# Designing a minibinder for a bacterial DUF1569 domain-containing protein

The binder covers a surface of this bacterial DUF1569 domain-containing protein made up of a helix, the proline-containing loop that follows it, and a neighbouring patch with several histidines. The binder has 64 residues, with three helices and a C-terminal tail. All structures and outcomes here are model predictions, not experimental results.

Target sequence: MKSLHHPSDREAIMNRLGRLSPDSPRKWGRMTAAEMVCHLADSFRVAMGEIPCPDRSTLGRRTLVKWLVIYAPLPIPKGKVETAPEMKATSPHQFDRDLATLKEILQRFADKSLTSEWQAHPAFGKLSGKEWSILGYKHMDHHLQQFGV

Starting binder sequence: DEELDRYLDILREAMDSEDFDPELVKTAPKYVVRFLRENSPDDPQVKKARRVIREILEKEDGIL

Computed backbone of the complex, before any changes:
């Protein structure tokens, strides 16, 4: 499985981010490229506990849905899956600065030990660092595909 | 694979009920994920399993 704590997987994501522009054509959904960059940054901030986020999980989400999203060899479904409000907390300012901030946050996420404390996911509840890192890769891949990169 | 179809039905029913058997909720997704990893993406049962999972995930809010 791909993971943001694996250097080669992270490097591949960083290279794809380098192709992103504010004018990148959107394939689905309603986010602009600028909003997507801020959303990705906020998702990592939630993981690291920098944005407080309540646990809204249920038994089915903590077990069945989590397992299907994180461990199944499938992409996240296009166009239908909604974002938690805490992961959409930051408004865009300047694209190049926001993108640099996302890259810095991604590196900080990758430097955080897998065995350290990680905030619970709003839908899935408690995640290990390994699970956060696998989910993080899938989430980045999903939104990069959304903008053709 | 009749076992796959049974677990896909369990997955769908689990999403409609909060009182589902906790052991089946753990077992069903693991079986389905293993099946997806061990079989060709061109397998009709793999394609069916992918559609069922997509349906389940499309009903969920806040997973991104």
């Amino acid at each position: 499985m791909k993971s943001l704590h694996h250097p080669s997987d992270r490097e591949a994501i960083m290279n794809r981010l380098g192709r992103l522009s504010p004018d990148s054509p959107r394939k689905w959904g309603r986010m602009t490229a600028a909003e997507m960059v801020c959303h990705l940054a906020d998702s990592f901030r939630v993981a690291m506990g920098e944005i407080p986020c309540p646990d809204r999980s249920t038994l089915g989400r903590r077990t069945l849905v989590k397992w299907l999203v994180i461990y199944a060899p499938l992409p996240i479904p296009k166009g239908k899956v909604e974002t938690a409000p805490e992961m959409k907390a930051t408004s865009p300012h300047q694209f190049d600065r926001d993108l640099a901030t996302l890259k810095e946050i991604l590196q900080r996420f990758a430097d955080k030990s897998l065995t350290s404390e990680w905030q619970a996911h709003p839908a899935f509840g408690k995640l290990s660092g390994k699970e956060w890192s696998i989910l993080g890769y899938k989430h980045m891949d999903h939104h990069l595909q959304q903008f053709g990169v | 694979d009749e076992e796959l179809d049974r677990y896909l039905d369990i997955l769908r029913e689990a999403m409609d009920s909060e009182d589902f058997d906790p052991e089946l909720v753990k077992t069903a997704p693991k079986y389905v994920v293993r099946f997806l990893r061990e079989n060709s993406p061109d397998d009709p049962q793999v394609k069916k399993a992918r559609r069922v999972i997509r349906e389940i995930l499309e009903k969920e809010d806040g997973i991104l």

Every substitution is in the binder. Each design is compared with the baseline, the best design so far, which is initially the starting binder.

## Design 1: M15Y and I53L

Q: Binder M15 rests on target L64 and V65, and binder I53 on target L68 and L74. What is the expected affinity change for M15Y with I53L?

A: A decrease. L53 keeps both partners, but Y15 loses target V65, and binder R54 and L57 lose target P77 and V69, respectively. A rigid ring may fit less well than flexible methionine, though either substitution could be responsible.

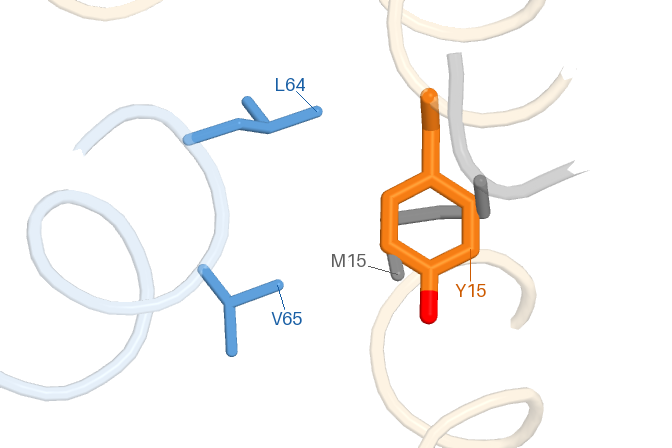
M15Y near target L64 and V65, with the old side chain gray, the new one orange and target residues blue. Here and below, any dashes link polar atoms that lie close in one sampled model; the discussion ignores those that don't recur across predictions.

## Design 2: L36Q and I63E

Q: Binder L36 touches target P73 and L74. Binder I63 lies against target V81, A123 and F124, with a backbone hydrogen bond to E82. Is L36Q with I63E worth pursuing for binding?

A: No, it is predicted to bind far worse. No reliable binding arrangement emerges. Both substitutions put polar groups against nonpolar surfaces, which probably makes burial costly.

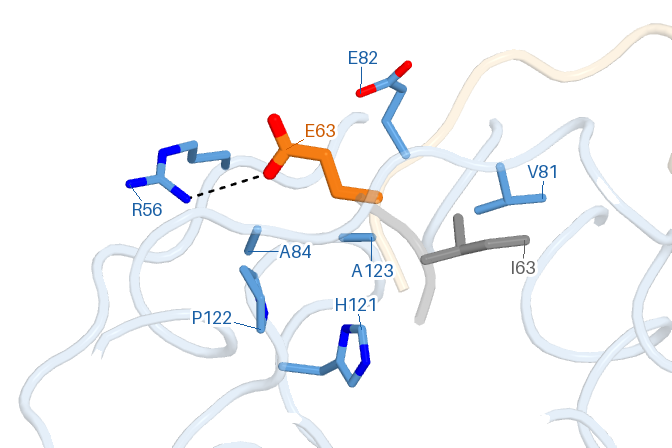
I63E with target V81, E82, H121 and A123.

## Design 3: L36E and I53L

Q: Binder L36 and I53 share target L74, and also touch target P73 and L68, respectively. Would L36E with I53L loosen the grip?

A: Yes, the modelled grip loosens. The binder's placement becomes uncertain. A charge beside target P73 and L74 is a plausible cause, but I53L also appears in the weaker design 1 and cannot be cleared.

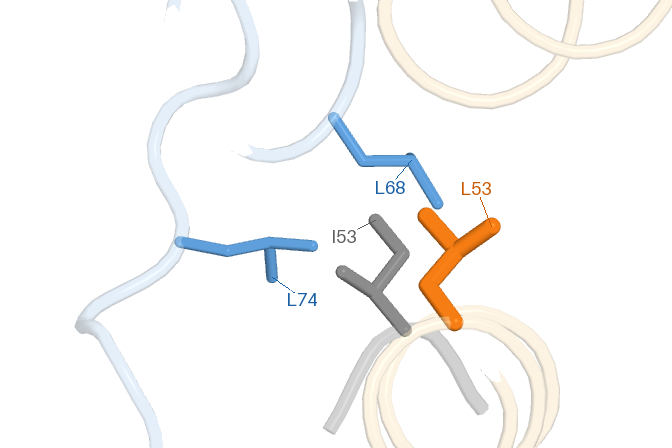
I53L beside target L68 and L74.

## Design 4: L11D and G62R

Q: Binder L11 contacts target L64 and L68, while binder G62 bonds backbone to backbone with target E82. Do L11D and G62R compromise binding?

A: Yes, predicted binding is compromised. R62 keeps the backbone bond and adds target T83 and A84, but D11 loses target L68. The added contacts may not repay placing a short, charged side chain against leucines.

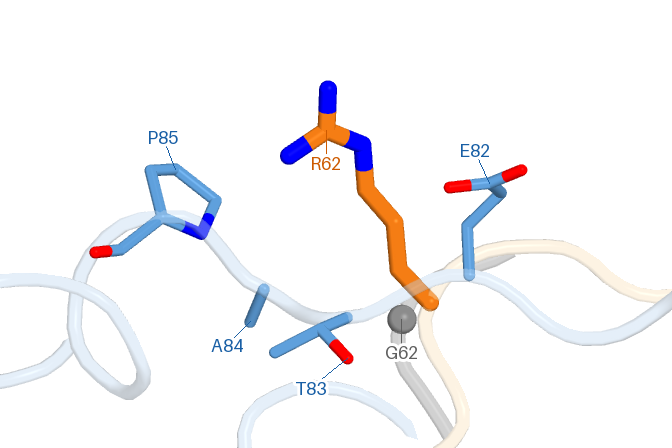
G62R with target E82, T83, A84 and P85.

## Design 5: R37D and L64Q

Q: Binder R37 touches target M1 and P73 and hydrogen bonds to the backbone of target Y71. Binder L64 nestles against target I76, V81 and H139. How is affinity expected to change with R37D and L64Q?

A: It falls sharply, and the model finds no dependable docking. Aspartate is short and cannot donate arginine's hydrogen bond, while glutamine brings an amide to a largely nonpolar site. Either could contribute.

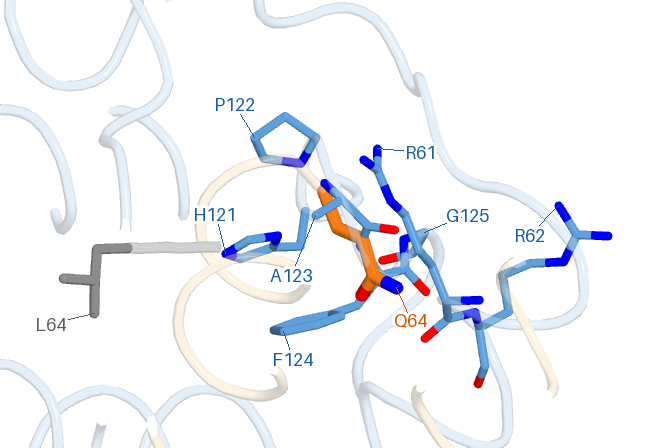
L64Q, with the variant laid onto the earlier design's pose, near target R61, H121 and F124.

## Design 6: R50K and L57G

Q: Binder R50 leans on target L74, and binder L57 on target V69 and P77. Does R50K with L57G merit pursuing for binding?

A: No, its computed binding is much weaker. The complex has no settled geometry. Lysine is a conservative replacement, so suspicion falls on glycine, which removes a packing side chain and tends to destabilize helices.

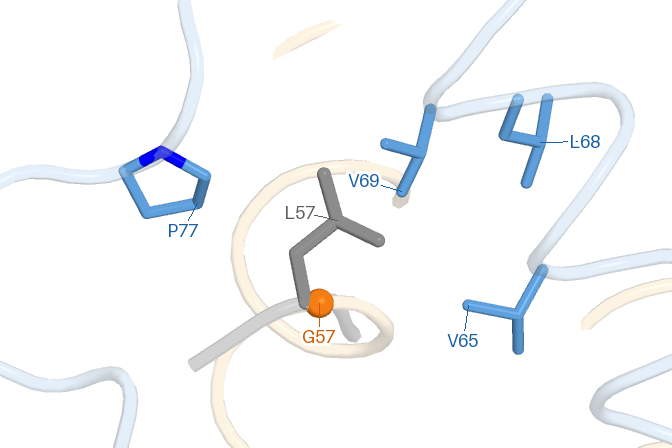
L57G near target V65, L68, V69 and P77.

## Design 7: L57F and D61V

Q: Binder L57 sits against target V69 and P77, while binder D61 only brushes target R61, E82 and A123. Would a variant with L57F and D61V lose grip?

A: Yes, it is predicted to hold less tightly. Its position is unresolved. Phenylalanine may crowd the leucine site, or valine may disturb the turn into the tail.

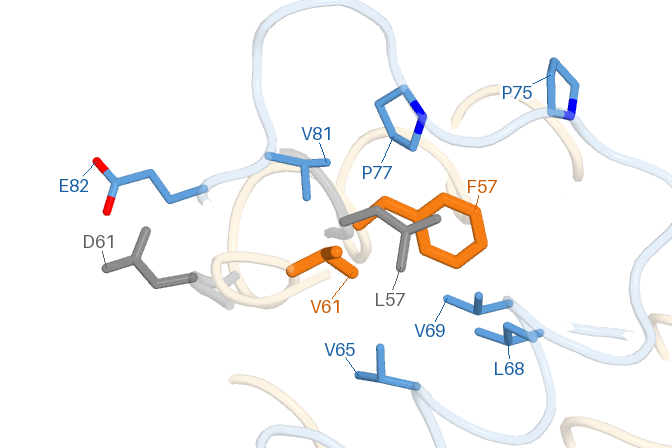
L57F and D61V with target V69, P77, V81 and E82.

## Design 8: R54K and L64V

Q: Binder R54 touches target P77, and binder L64 touches target I76, V81 and H139. Tell me if R54K with L64V compromises binding.

A: No, predicted binding is about the same, and the baseline stays. K54 only grazes target P77. V64 keeps leucine's partners and adds packing and a backbone hydrogen bond with target T83, while binder I63 loses its bond to target E82. These gains and losses may cancel.

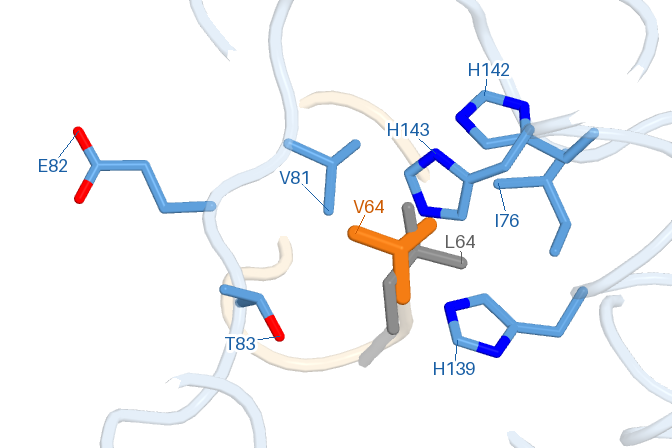
L64V among target I76, V81, T83 and H139.

## Design 9: L57I and L64S

Q: Binder L57 meets target V69 and P77, and binder L64 meets target I76, V81 and H139. What affinity change is expected from L57I with L64S?

A: A drop. I57 keeps its partners, but S64 only skims the site around target V81 and H139, and binder L36 loses target L74. Serine is probably too small and polar to replace leucine's packing.

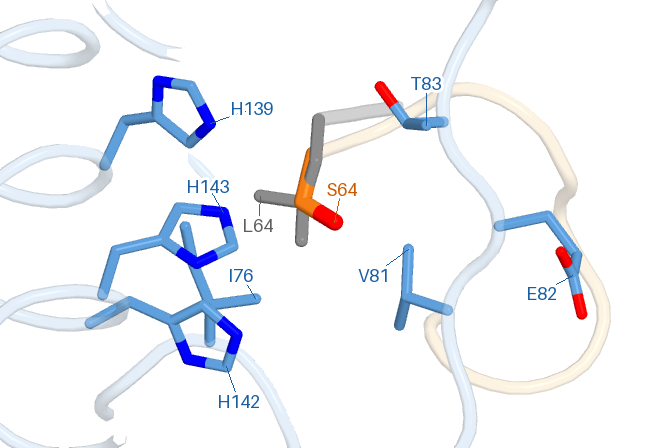
L64S near target I76, V81 and H139.

## Design 10: P29D and L64V

Q: Binder P29 lies on target L64, W67 and L68, and the binder's own L64 on target I76, V81 and H139. Is P29D with L64V worth pursuing for binding?

A: No, it binds worse in the model. D29 forms a backbone hydrogen bond with target W67 but loses both leucines. V64 keeps its partners, although binder R54 loses target P77 and binder I63 its bond to target E82. Since design 8 tolerates L64V, P29D is the likelier cause.

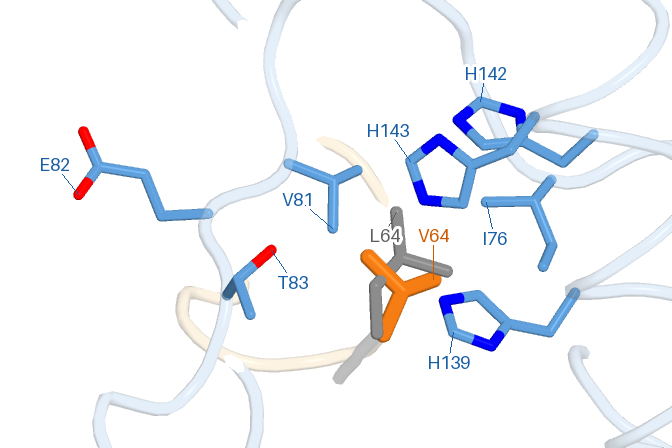
L64V with target I76, V81, H139 and H142.

## Design 11: L11K and I63F

Q: Binder L11 covers target L64 and L68, and binder I63 contacts target V81, E82, A123 and F124. If the L11K and I63F variant were made, would it lose grip?

A: Yes, a looser grip is predicted. No trustworthy pose results. Lysine's charge may suit the leucines poorly, as aspartate's may in design 4, and phenylalanine could be too bulky at 63.

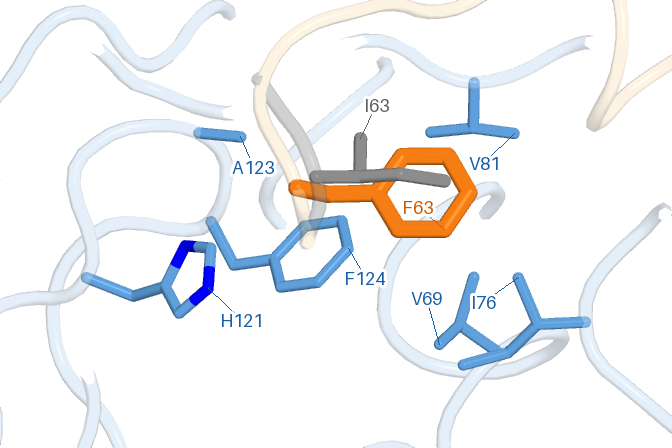
I63F near target V81, H121, A123 and F124.

## Design 12: V33M and R50S

Q: Binder V33 fits against target W67, Y71 and A72, and binder R50 against target L74. Does V33M with R50S compromise binding?

A: Yes, computed binding suffers. The model cannot place the binder with confidence. Methionine may overfill valine's space, and serine may be too short to reach target L74.

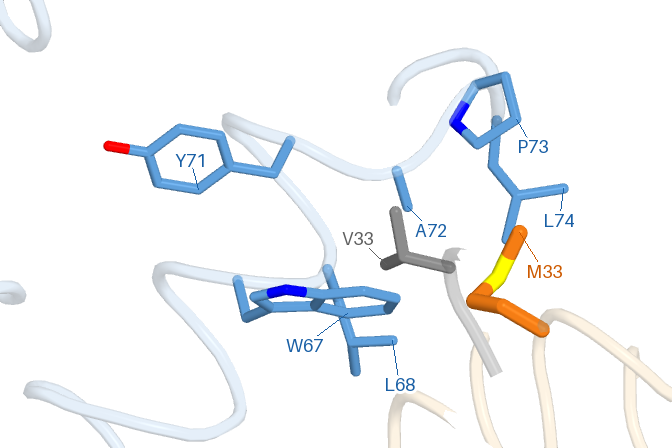
V33M beside target W67, Y71 and A72.

## Design 13: I56V and I63L

Q: Binder I56 touches target L68. Binder I63 touches target V81, A123 and F124 and bonds to the backbone of E82. What is the expected affinity change for I56V with I63L?

A: An increase, making this the new baseline. V56 makes only glancing contact with target L64 and L68. L63 trades target A123 for V65, keeps its other partners and adds a backbone hydrogen bond with target H121. Binder L64 gains a backbone bond to target E82, and binder V25 reaches target L59. Leucine's shape may seat the tail better, though the two substitutions are not tested separately.

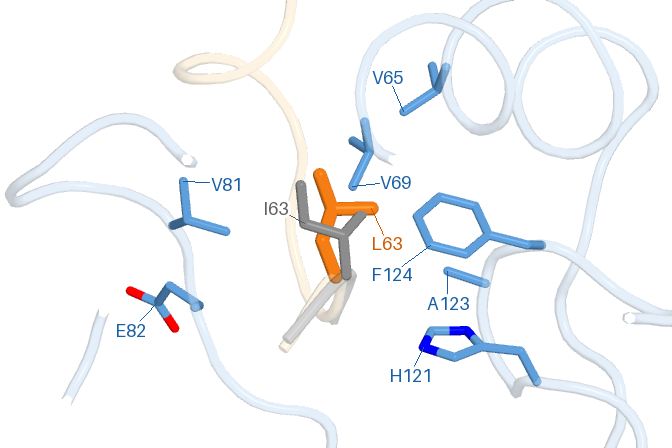
I63L among target V65, V81, E82, H121 and F124.

## Design 14: L36M and D61Y

Q: In the baseline, binder L36 contacts target P73 and L74. Binder D61 makes a backbone hydrogen bond with target R61 and lies near the like-charged target E82. Is L36M with D61Y worth pursuing for binding?

A: No, predicted binding is far worse. M36 loses target L74, and Y61 turns to target P77 and V81. Binder G62 loses its backbone bond to target E82, while binder L11 and V25 lose target L68 and L59, respectively. Any relief of charge repulsion seems outweighed by a displaced tail and poorer packing.

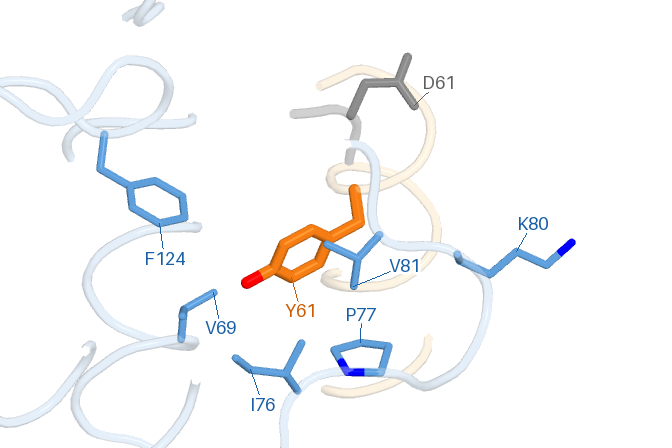
D61Y, with the old binder laid onto the new pose, near target P77, K80 and V81.

## Design 15: R37Y and R50Q

Q: Binder R37 hydrogen bonds to the backbone of target Y71 and touches target P73, while binder R50 touches target L74. Would R37Y with R50Q loosen the grip?

A: No, the predicted grip tightens, and this becomes the baseline, with I56V and I63L retained. Y37 and Q50 preserve the old interactions. Binder M15 gains target G60, and binder V25 loses target L59. Such similar contacts do not explain the gain, though a tyrosine ring often packs well against proline.

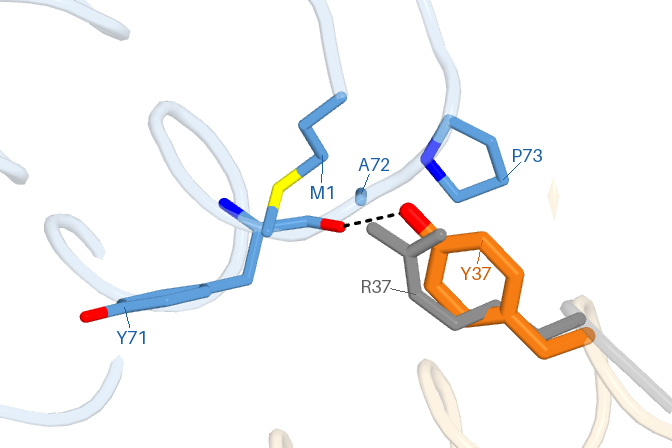
R37Y with target M1, Y71, A72 and P73.

## Design 16: V33I and V46A

Q: Binder V33 contacts target W67, Y71 and A72, while binder V46 has no consistent target partner. Tell me if V33I with V46A compromises binding.

A: Yes, severely, by the model's estimate. No convincing complex forms. Together with design 12, this suggests little spare room at 33, but V46A might instead weaken the binder's own fold.

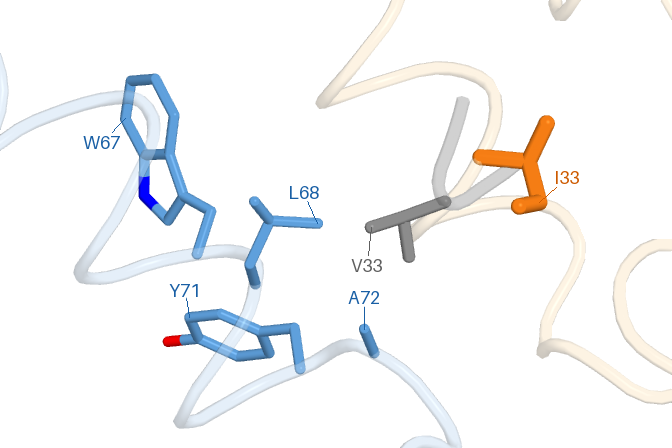
V33I beside target W67, L68, Y71 and A72.

## Design 17: R54I and E60M

Q: Binder R54 rests on target P77. Binder E60 forms a salt bridge with target R61 and touches target V65. How is affinity expected to respond to R54I with E60M?

A: It decreases. I54 keeps target P77, and M60 lies against target R61 and V65 but cannot pair charges. Binder M15 and L63 lose target G60 and V65, respectively. The missing salt bridge is a plausible cause.

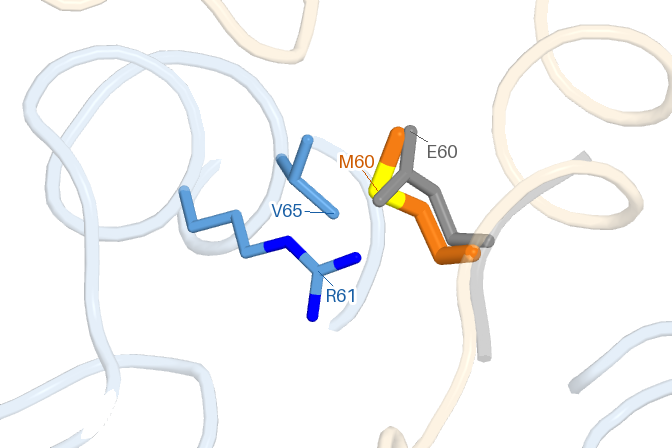
E60M with target R61 and V65.

## Design 18: L63E and L64E

Q: Binder L63 contacts target V65, V81, E82 and F124, and binder L64 contacts target I76, V81, H139 and H142. Is L63E with L64E worth pursuing for binding?

A: No, it is expected to bind much worse. Its docking is indeterminate. Adjacent carboxylates would probably be costly to bury in these largely nonpolar sites.

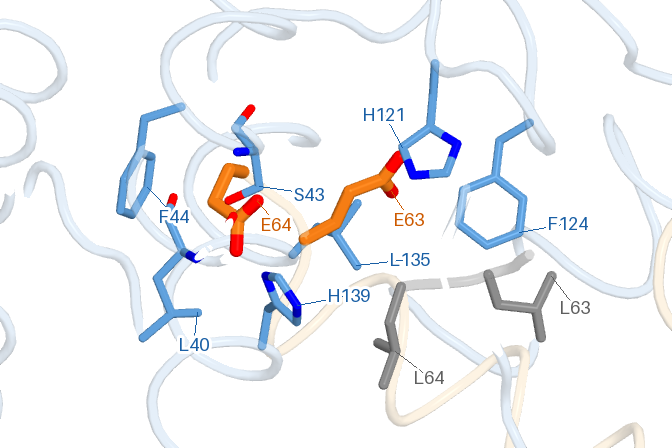
L63E and L64E, with the variant laid onto the earlier design's pose, near target H39, H121, F124 and H139.

## Design 19: E60Y and G62H

Q: Binder E60 pairs with target R61 and touches target V65, while binder G62 bonds to the backbone of target E82. Would a variant with E60Y and G62H lose grip?

A: Yes, its modelled grip loosens greatly. Y60 keeps target V65 without the salt bridge, and H62 loses the backbone bond, only brushing target V81 and E82. Binder D61 also loses its bond to target R61, and packing shifts elsewhere. The lost polar links probably misalign the tail, although design 4 shows that the bond at 62 can survive without glycine.

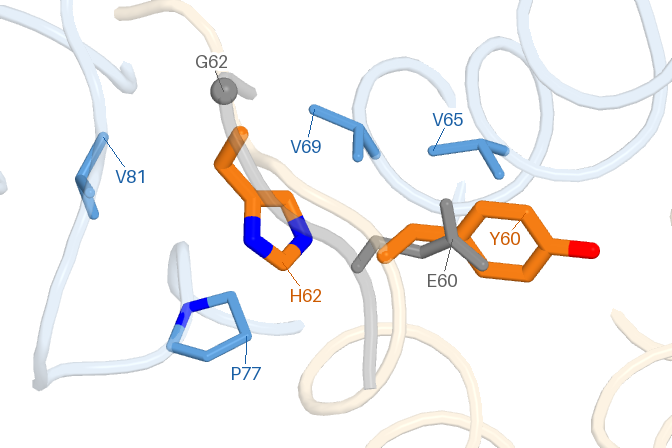
E60Y and G62H, with the old binder laid onto the new pose, near target V65, V69, P77 and V81.

## The final design

Design 15 is the best overall. It carries R37Y, R50Q, I56V and I63L, has a confidently modelled interface, and is predicted to bind far better than the starting binder.

Final binder sequence: DEELDRYLDILREAMDSEDFDPELVKTAPKYVVRFLYENSPDDPQVKKAQRVIREVLEKEDGLL

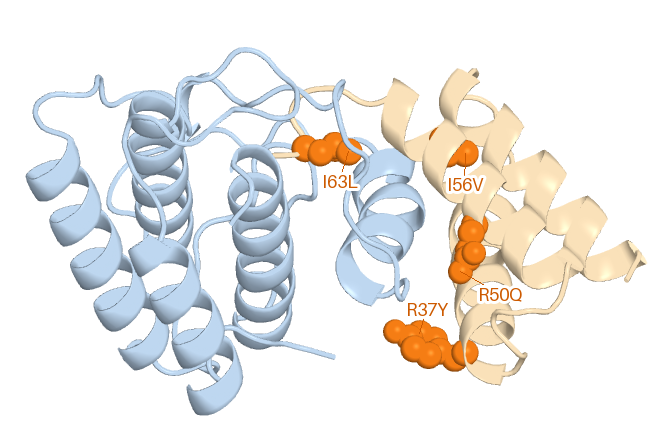
The final complex, with the target pale blue, the binder pale orange and side chains that differ from the start as orange spheres.

## What this target wants from a binder

Because substitutions come in pairs, preferences at single positions are inferences. The predictions favor nonpolar packing along the target helix, with binder L11, M15, V25, P29 and a compact V33 covering target L64, V65, W67 and L68. Binder L36, I53 and L57 extend that packing toward target P73, L74 and P77. Beside them, the favored pair is Y37, which bonds to the backbone of target Y71, and Q50, which reaches target L74.

Toward the tail, the predictions favor binder E60 paired with target R61, and D61 and G62 with their backbone bonds intact. Leucine at 63, introduced alongside V56, suits target V81 and F124. Position 64 favors an aliphatic side chain against target I76, V81 and H139, with valine apparently tolerated in place of leucine.

The predictions argue against charged or polar side chains at binder positions 11, 29, 36, 63 and 64, extra bulk at 33, glycine or phenylalanine at 57, and substitutions that give up the salt bridge at 60.